The binder, an antibody Fv, covers a varied surface on an ABM domain-containing protein from Gammaproteobacteria: a largely nonpolar helical face, a loop of small residues and prolines, and strands bearing charged side chains. All structures and binding effects here are predicted from modelled interfaces, not measured.

Target: MIVIRIRLKVDQENKHALLTHLKTEVQKNKTLSGCLTYSLYQDVSESNTYLLYEEWDNLESFNLYKNSAEFQKIMIALSPLLAGPPDSVYYDSEIVGP

Starting binder: VH: EVQLQQSGPELVKPGASVKMSCKASGYTSTDLLAHWVKQKPGQGLEWIGYIFASDGYIKYNEKFKGKATLTSDKSSSTAYMELSSLTSEDSAVYYCARYSYMAYWGQGTLVTVSA VL: DIVMTQSPATLSVTPGDRVSLSCRASQSVYGFLHWYRQKSHESPRLLIKYVSTLESGIPSRFSGSGSGSDFTLSINSVEPEDVGVYYCQNTIVVPATFGSGTKLEIK

Co-folded model of the target and the binder:
Amino acid sequence: MIVIRIRLKVDQENKHALLTHLKTEVQKNKTLSGCLTYSLYQDVSESNTYLLYEEWDNLESFNLYKNSAEFQKIMIALSPLLAGPPDSVYYDSEIVGP
Amino acid sequence: EVQLQQSGPELVKPGASVKMSCKASGYTSTDLLAHWVKQKPGQGLEWIGYIFASDGYIKYNEKFKGKATLTSDKSSSTAYMELSSLTSEDSAVYYCARYSYMAYWGQGTLVTVSA
Amino acid sequence: DIVMTQSPATLSVTPGDRVSLSCRASQSVYGFLHWYRQKSHESPRLLIKYVSTLESGIPSRFSGSGSGSDFTLSINSVEPEDVGVYYCQNTIVVPATFGSGTKLEIK
């Protein structure tokens, strides 16, 4: 199972636009083949910081999404809204308990 | 408009450390992202890392982990970089820059490491 | 790390020429691509952000284009003040790497 953790920092003035794009993307991507989880969280200690959390059944499924036209469109739309480079980490993971 | 003022040039011996500053003035939001960039004489630009003043979040280029230490003082709108265990390879101009697309650049801090 | 490859390394031109500077990323950087010019003994200056958006105060003779991993900075009529080194940079991931630069010279 592939776990994707993306930390996003947004300028206050761009927050509404960022959330509009990401809320749509979250709802759409929950239905993608191989996507097990796709959720956006806000850091309770820093309101301009968000975590995009994804789980994919394998790396191939994630790479098909990452190489899609849809992914390219959302990345282009988000790029001017972010306060800095996205911080992305991919984990190859196993469930070890509830 | 945002202006970035960096600390003055440093002449230091090998093995020493140096700490430089980058003070922002003018209209800035609370999201004070500061990038640091190295440029050796006659060479290109090398990204060192960034720090967010709002929460102290830091990311380094792996190449500079252990060499550079980034800090900030939110109350003074100042970002800092410390370079440790200096060698002649650290002789360069060091820039700070603001925003993700680096719209504002400091004037640079020249570091010269000389025996 | 994303390698940013710029070509040519040096470009010698005559004032009034139209020029194009190439930047190629080792993987897609989408819209997270910016262009800078550094004149001799100066700090870099942002010219174009997010592939094609001209920074305030930059002359309209500058333009940017491209997508994915292939990008171009164009100057539609080079002026003597355009001499300098041009860098591309991606900000899609950490490290936010720069290209090696293209030096623009006047013949």
């Amino acid at each position: 199972m592939i776990v994707i953790r993306i930390r996003l920092k947004v300028d206050q003035e761009n927050k509404h636009a960022l959330l509009t794009h990401l809320k749509t993307e979250v709802q759409k991507n929950k239905t993608l083949s191989g996507c097990l989880t796709y959720s956006l969280y806000q850091d309770v200690s820093e309101s301009n910081t968000y975590l995009l959390y994804e789980e994919w059944d394998n790396l191939e499924s994630f790479n098909l999404y990452k190489n899609s036209a849809e992914f390219q469109k959302i990345m282009i739309a988000l790029s001017p809204l972010l306060a800095g480079p996205p911080d992305s980490v991919y984990y190859d993971s196993e469930i070890v308990g509830p | 408009e945002v202006q970035l003022q960096q600390s003055g040039p440093e002449l230091v011996k090998p093995g020493a450390s140096v700490k430089m500053s980058c003070k922002a003035s003018g209209y800035t939001s609370t999201d004070l992202l500061a990038h640091w960039v190295k440029q050796k004489p006659g060479q290109g630009l090398e990204w060192i890392g960034y720090i967010f003043a709002s929460d102290g979040y830091i990311k380094y280029n792996e190449k500079f982990k252990g060499k550079a230490t980034l800090t900030s003082d939110k109350s003074s709108s100042t970002a800092y970089m410390e370079l440790s265990s200096l060698t002649s390879e650290d002789s360069a101009v060091y820039y700070c820059a603001r925003y993700s697309y680096m719209a504002y650049w400091g004037q640079g801090t020249l570091v010269t490491v000389s025996a | 790390d994303i390698v940013m490859t710029q070509s040519p390394a040096t470009l010698s031109v005559t004032p009034g020429d139209r020029v194009s500077l190439s930047c190629r990323a080792s993987q897609s950087v989408y819209g997270f691509l910016h262009w800078y010019r550094q004149k001799s003994h100066e700090s870099p200056r942002l010219l174009i952000k997010y592939v094609s958006t001209l920074e305030s105060g930059i002359p309209s003779r500058f333009s940017g284009s491209g997508s994915g991993s292939d990008f171009t900075l164009s100057i539609n009529s080079v002026e003597p003040e355009d001499v300098g080194v041009y860098y591309c940079q991606n900000t899609i991931v950490v490290p936010a790497t720069f290209g090696s630069g293209t030096k623009l010279e006047i013949k």

Numbering is sequential along each chain. Binder residues are marked heavy or light, and unmarked residues are the target's. Each candidate is made from, and compared with, the parent, meaning the best design so far.

## Candidate 1

Does heavy Phe52Trp + heavy Ser100His + light Phe32Met favour or disfavour binding?

Prediction: It favours binding. Heavy Trp52 keeps the phenylalanine's contacts with Lys9 and Ala83 and adds Gly84. Where serine met only Gly84, heavy His100 lies along Ala83, Gly84 and Pro85 and hydrogen-bonds to the Leu82 backbone. Heavy Tyr50 gains a hydrogen bond to the Pro85 backbone. Light Met32, however, retains only Ser79, giving up Met75, Leu82 and Pro86. Better coverage of the loop may outweigh that loss, though no mutation is tested alone. All three carry forward.

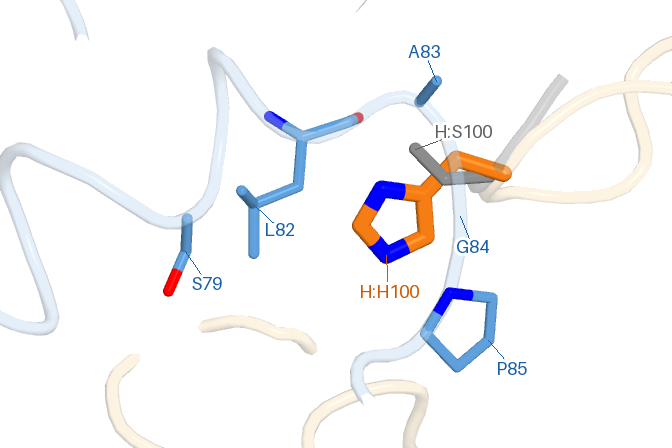
Heavy Ser100His, with the old side chain gray, the new one orange, and target residues Ser79 and Leu82 to Pro85 blue. Throughout, dashed lines are the polar contacts of just the one model drawn; the text goes by what most predictions agree on, which may be fewer bonds.

## Candidate 2

Suppose heavy Ser29Tyr were introduced. What would happen to binding?

Prediction: It would likely improve. Neither side chain makes lasting contact with the target. Elsewhere, heavy His100 gains a hydrogen bond to the Gly84 backbone, light Met32 reaches Pro80, and light Val94 forms a backbone hydrogen bond with Pro86. The effect seems indirect, and the contacts do not reveal how it arises. The mutation is kept.

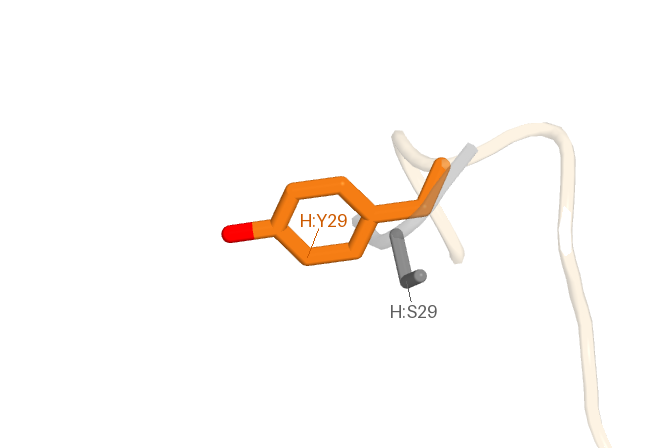
Heavy Ser29Tyr, with the old binder laid onto the new pose and no target residue near enough to draw.

## Candidate 3

If I introduce heavy Tyr99Gly + light Gly31Asn + light Met32Trp, does binding go down?

Prediction: No, it goes up. Light Trp32 spreads over Met75, Leu78, Ser79, Leu82 and Pro86 and hydrogen-bonds to the Met75 backbone, where methionine reached just Ser79 and Pro80. Light Asn31 hydrogen-bonds to Ser79 and the Ile76 backbone, which glycine left alone. Heavy position 99, previously out of contact, grazes Ala83.

Candidate 2's new hydrogen bonds disappear, but heavy His100 and light Tyr50 gain bonds to the Ser79 backbone. A broad ring and a small amide plausibly suit this helix, with its nonpolar side chains and accessible backbone. The three mutations join the parent together.

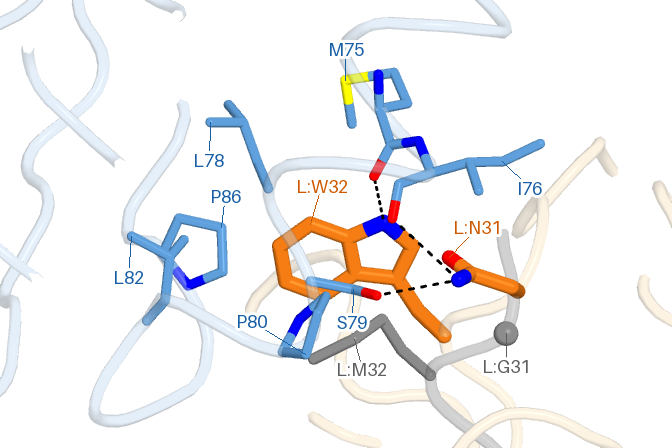
Light Met32Trp and light Gly31Asn beside Met75, Ile76, Leu78, Ser79, Leu82 and Pro86.

## Candidate 4

Does heavy Ser54Asp + heavy Gly56Asp + heavy Tyr57Arg make a better or a worse binder?

Prediction: A worse binder. Heavy Asp54 turns a hydrogen bond to Lys9 into a salt bridge but sits near the like-charged Glu46. Heavy position 56 stays out of contact. Heavy Arg57 loses the tyrosine's hydrogen bond to Asp87 and puts positive charge beside Arg7, which loses its salt bridge to heavy Asp55. Repulsion may cost more than the new pairing earns. The parent stays.

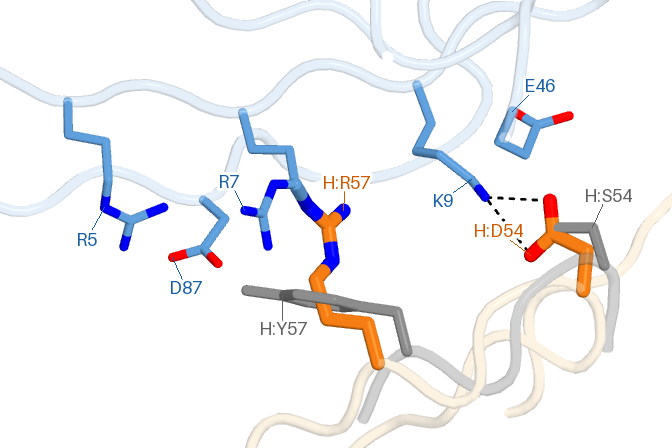
Heavy Tyr57Arg and heavy Ser54Asp near Arg7, Lys9, Glu46 and Asp87.

## Candidate 5

Compared with the parent, does heavy Tyr50His + light Trp32Arg + light Thr91Asn improve binding?

Prediction: No, binding declines sharply. The complex cannot be modelled reliably, so the new contacts are unknown. In the parent, heavy Tyr50 and light Thr91 rest against Pro85, and light Trp32 covers the helix. Arginine seems ill suited to that nonpolar patch, though any of the mutations could contribute. None is kept.

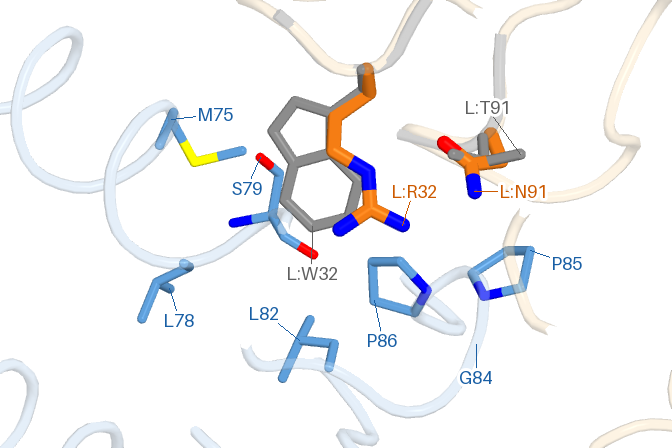
Light Trp32Arg and light Thr91Asn, laid onto the parent's pose, near Met75, Leu78, Leu82 and Pro85.

## Candidate 6

With light Tyr30Asn + light Asn31Lys + light Ala96Arg, should we expect the binder to improve?

Prediction: No, expect a steep decline. No dependable binding mode emerges. The mutations remove the ring of light Tyr30 from Phe71, Gln72 and Met75, replace the amide that bonds to Ile76 and Ser79, and put a long, charged side chain where alanine brushed Pro85. Lost packing and crowding are both plausible causes. The parent is unchanged.

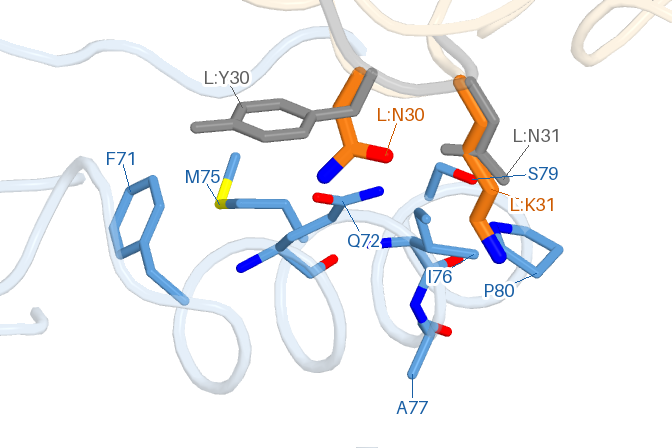
Light Tyr30Asn and light Asn31Lys, laid onto the parent's pose, near Phe71, Gln72, Met75, Ile76 and Ser79.

## Candidate 7

Does heavy Tyr50Asn + light Tyr30Pro + light Val93Leu favour or disfavour binding?

Prediction: It strongly disfavours binding. None of the new side chains engages the target consistently. Heavy position 50 loses its packing and hydrogen bond at Pro85, while light position 30 loses the helical face and the Lys66 backbone. Light position 93 gives up slight contacts around Pro86. Asparagine and proline are probably too short to stand in for the tyrosines. The candidate is dropped.

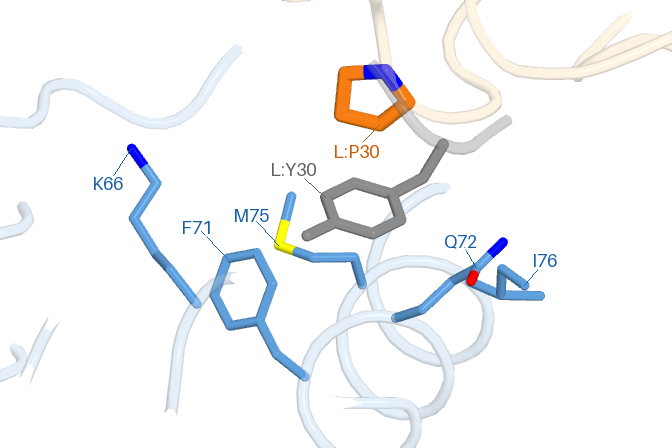
Light Tyr30Pro beside Lys66, Phe71, Gln72, Met75 and Ile76.

## Candidate 8

Suppose the binder carried heavy Leu33Met + heavy Asp55Gln + heavy Lys59Arg. What would happen to binding?

Prediction: It would probably weaken greatly. The binder's placement becomes uncertain. In the parent, heavy Leu33 skims the loop, heavy Asp55 forms salt bridges with Arg7 and Lys9, and heavy Lys59 pairs with Asp87. Neutral glutamine cannot make salt bridges, so it is a likely culprit, although the other mutations are not cleared. The parent stands.

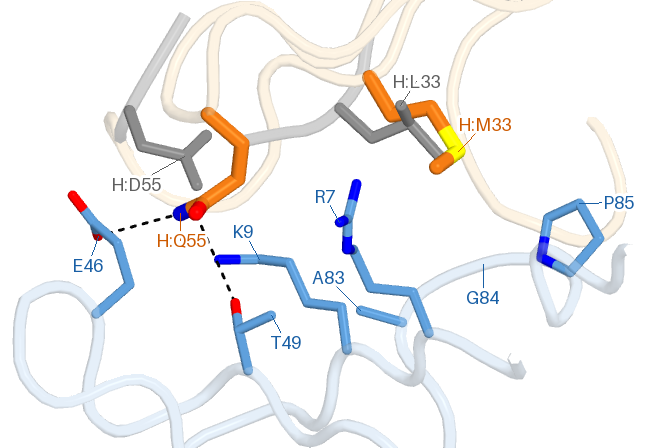
Heavy Asp55Gln and heavy Leu33Met near Arg7, Lys9, Ala83, Gly84 and Pro85.

## Candidate 9

If I introduce heavy Trp52Arg, does binding go down?

Prediction: Yes, it drops steeply. This mutation alone leaves the model without a trustworthy arrangement. Tryptophan lays a flat surface against Lys9, Ala83 and Gly84. Arginine presumably covers them less well and brings positive charge toward Lys9. Heavy Trp52 stays.

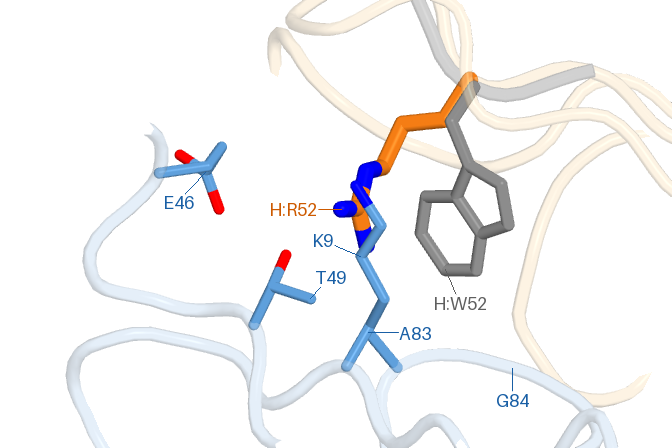
Heavy Trp52Arg, laid onto the parent's pose, near Lys9, Glu46, Ala83 and Gly84.

## Candidate 10

Does heavy Trp52Tyr + heavy Tyr57Asp + light Val94Met make a better or a worse binder?

Prediction: A much worse binder. Heavy Tyr52 keeps Lys9 but exchanges Ala83 and Gly84 for Glu46. Heavy Asp57 leaves Arg7 and Asp87 to form a salt bridge with Lys9, and light Met94 adds Pro85 to its Asp87 contact. Meanwhile heavy Tyr50 and heavy Ser54 lose their hydrogen bonds to Pro85 and Lys9, respectively. The new contacts apparently cannot make up for the disturbed ones, and the mutations are discarded.

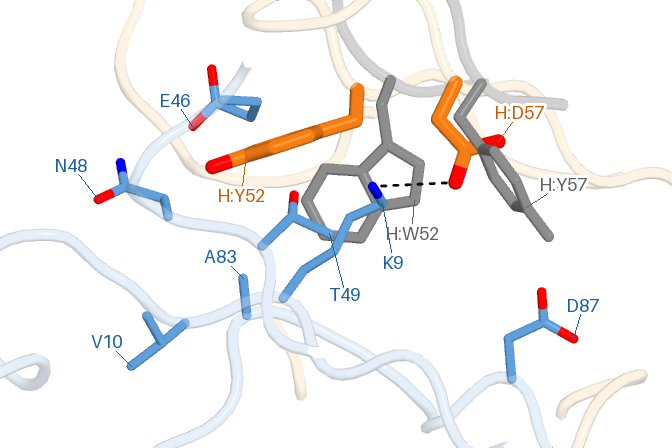
Heavy Trp52Tyr and heavy Tyr57Asp near Lys9, Glu46, Ala83 and Asp87.

## Candidate 11

Against the parent, does heavy Tyr50Met + heavy Asp55Arg + light Tyr30Ile improve binding?

Prediction: No, binding falls a long way. The modelled complex is too uncertain to read. Methionine and isoleucine lack the tyrosines' rings and hydroxyls, which served the Pro85 loop and the helix, and heavy Arg55 reverses the charge facing Arg7 and Lys9. Each could hurt, and none is adopted.

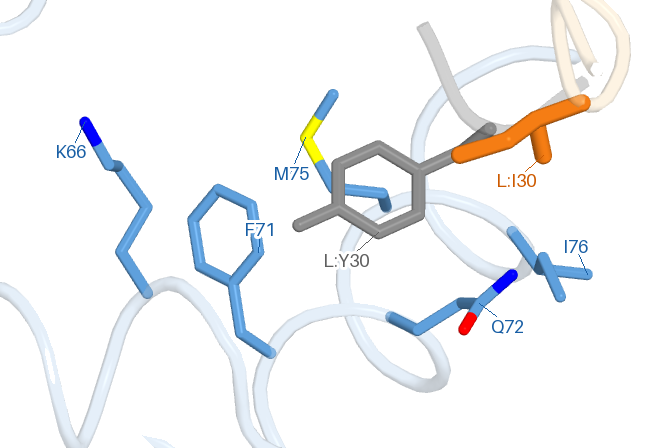
Light Tyr30Ile beside Lys66, Phe71, Gln72, Met75 and Ile76.

## Candidate 12

If we introduced heavy Tyr57Arg alone, should we expect improvement?

Prediction: No, expect a decline. As in candidate 4, arginine lies against the like-charged Arg7 and loses the tyrosine's hold on Asp87. Pro85 also loses contact with heavy His35 and light Thr91, along with its hydrogen bond to heavy Tyr50. This mutation could therefore account for candidate 4's decline without the aspartates. The tyrosine is retained.

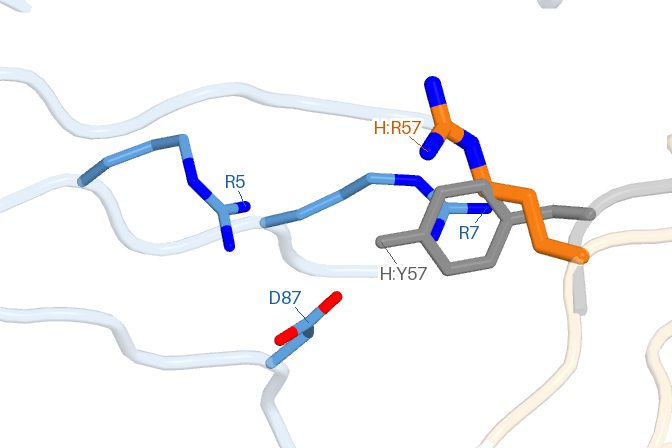
Heavy Tyr57Arg beside Arg5, Arg7 and Asp87.

## Candidate 13

Does heavy Tyr57Phe + light Tyr30Arg + light Val94Ile favour or disfavour binding?

Prediction: It disfavours binding severely. No credible docking results. Heavy Phe57 lacks the hydroxyl for bonding to Asp87, light Ile94 adds bulk where valine met that residue, and light Arg30 replaces the ring lying against Phe71 and Met75. The last change looks the most drastic, but their effects cannot be separated. The parent remains.

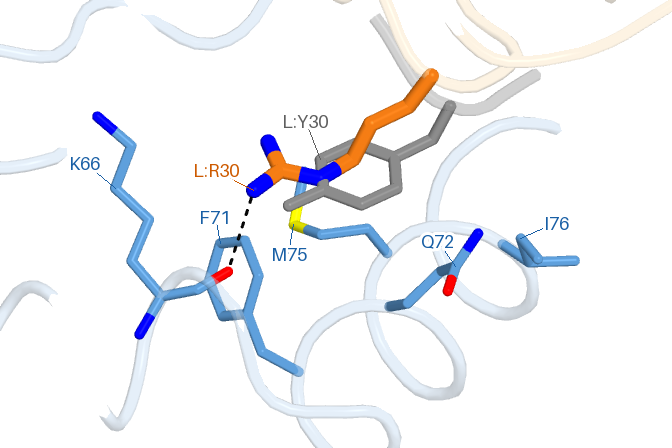
Light Tyr30Arg beside Lys66, Phe71, Gln72, Met75 and Ile76.

## Candidate 14

Suppose heavy Asp55Thr were introduced. What would happen to binding?

Prediction: It would probably become far weaker. The model no longer settles on a convincing complex. Threonine is similar in size to aspartate but has no charge to pair with Arg7 and Lys9. Together with the glutamine and arginine candidates, this suggests that negative charge matters here. Heavy Asp55 stays.

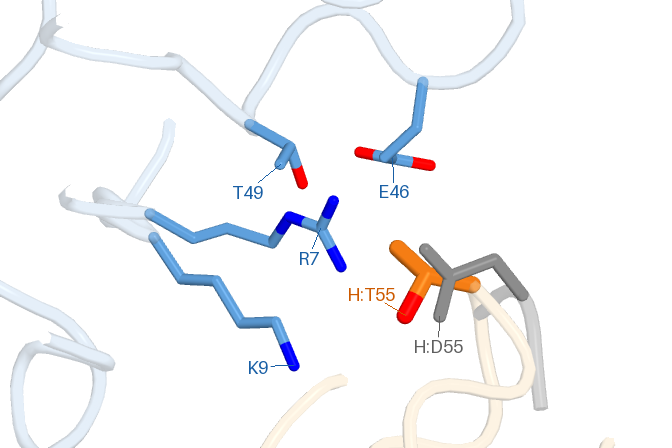
Heavy Asp55Thr near Arg7, Lys9, Glu46 and Thr49.

## Candidate 15

If I introduce heavy Asp31Ser + heavy Ser54Glu + heavy Asp55Tyr, does binding go down?

Prediction: Yes, dramatically. The binder cannot be placed with any assurance. Heavy Ser31 removes a negative charge near Glu46, heavy Glu54 replaces a serine that hydrogen-bonded to Lys9, and heavy Tyr55 forfeits the salt bridges to Arg7 and Lys9. An acid at the neighbouring position does not appear to compensate. The candidate is set aside.

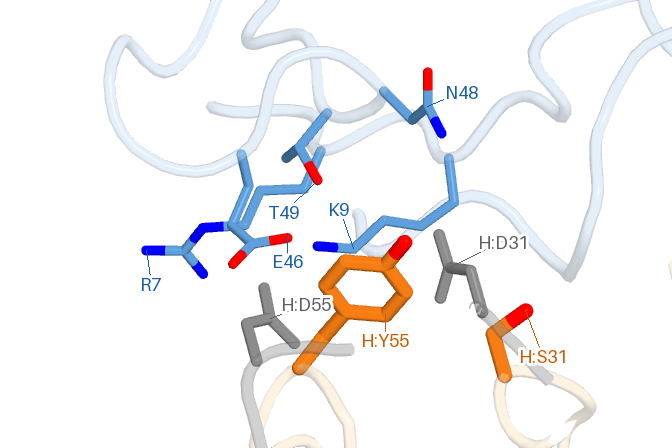
Heavy Asp55Tyr and heavy Asp31Ser near Arg7, Lys9 and Glu46.

## Candidate 16

Does heavy Asp31Ser alone make a better or a worse binder?

Prediction: Neither; it stays comparable. Serine removes the like-charge pairing with Glu46 and makes no lasting contact of its own, while light Tyr30 loses its hydrogen bond to the Lys66 backbone. The repulsion may be minor, and candidate 15's decline more likely comes from its other mutations. The parent is kept.

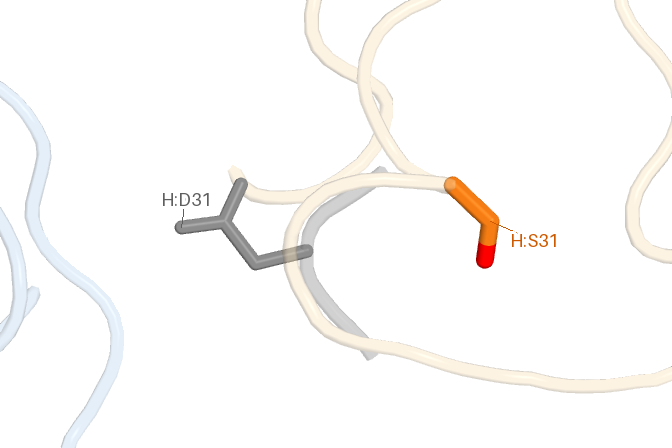
Heavy Asp31Ser, with the old binder laid onto the new pose and no target residue near enough to draw.

## What the target wants

The best design is candidate 3, which carries heavy Ser29Tyr + heavy Phe52Trp + heavy Tyr99Gly + heavy Ser100His + light Gly31Asn + light Phe32Trp. It is predicted to bind far better than the starting binder, with moderate confidence in the modelled interface.

Final binder: VH: EVQLQQSGPELVKPGASVKMSCKASGYTYTDLLAHWVKQKPGQGLEWIGYIWASDGYIKYNEKFKGKATLTSDKSSSTAYMELSSLTSEDSAVYYCARGHYMAYWGQGTLVTVSA VL: DIVMTQSPATLSVTPGDRVSLSCRASQSVYNWLHWYRQKSHESPRLLIKYVSTLESGIPSRFSGSGSGSDFTLSINSVEPEDVGVYYCQNTIVVPATFGSGTKLEIK

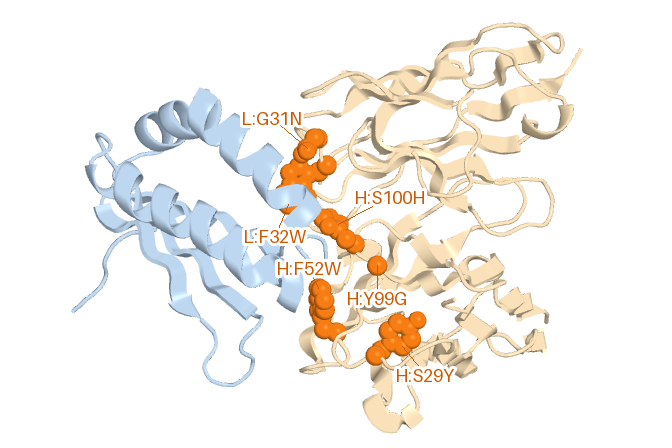
The whole final complex, with the target pale blue, the binder pale orange and side chains that differ from the start as orange spheres.

On the helical face, the predictions favour aromatic rings that can also hydrogen-bond, at light Tyr30 and light Trp32, with a small amide at light Asn31. Along the Ala83 to Pro85 loop they favour more rings: heavy Trp52, with heavy Tyr50 and heavy His100 also bonding to exposed backbone. On the strands they favour an acid at heavy Asp55 for Arg7 and Lys9, and a neutral ring with a hydroxyl at heavy Tyr57 between Arg7 and Asp87.

The evidence is most direct for heavy positions 52, 55 and 57, each changed alone, and for heavy Tyr29, which seems to help without touching the target. The other preferences rest on combined mutations. The predictions argue against placing positive charge beside Arg7 or Lys9, neutralising heavy Asp55, and trading the interface's rings for short or charged side chains, even when a new salt bridge results.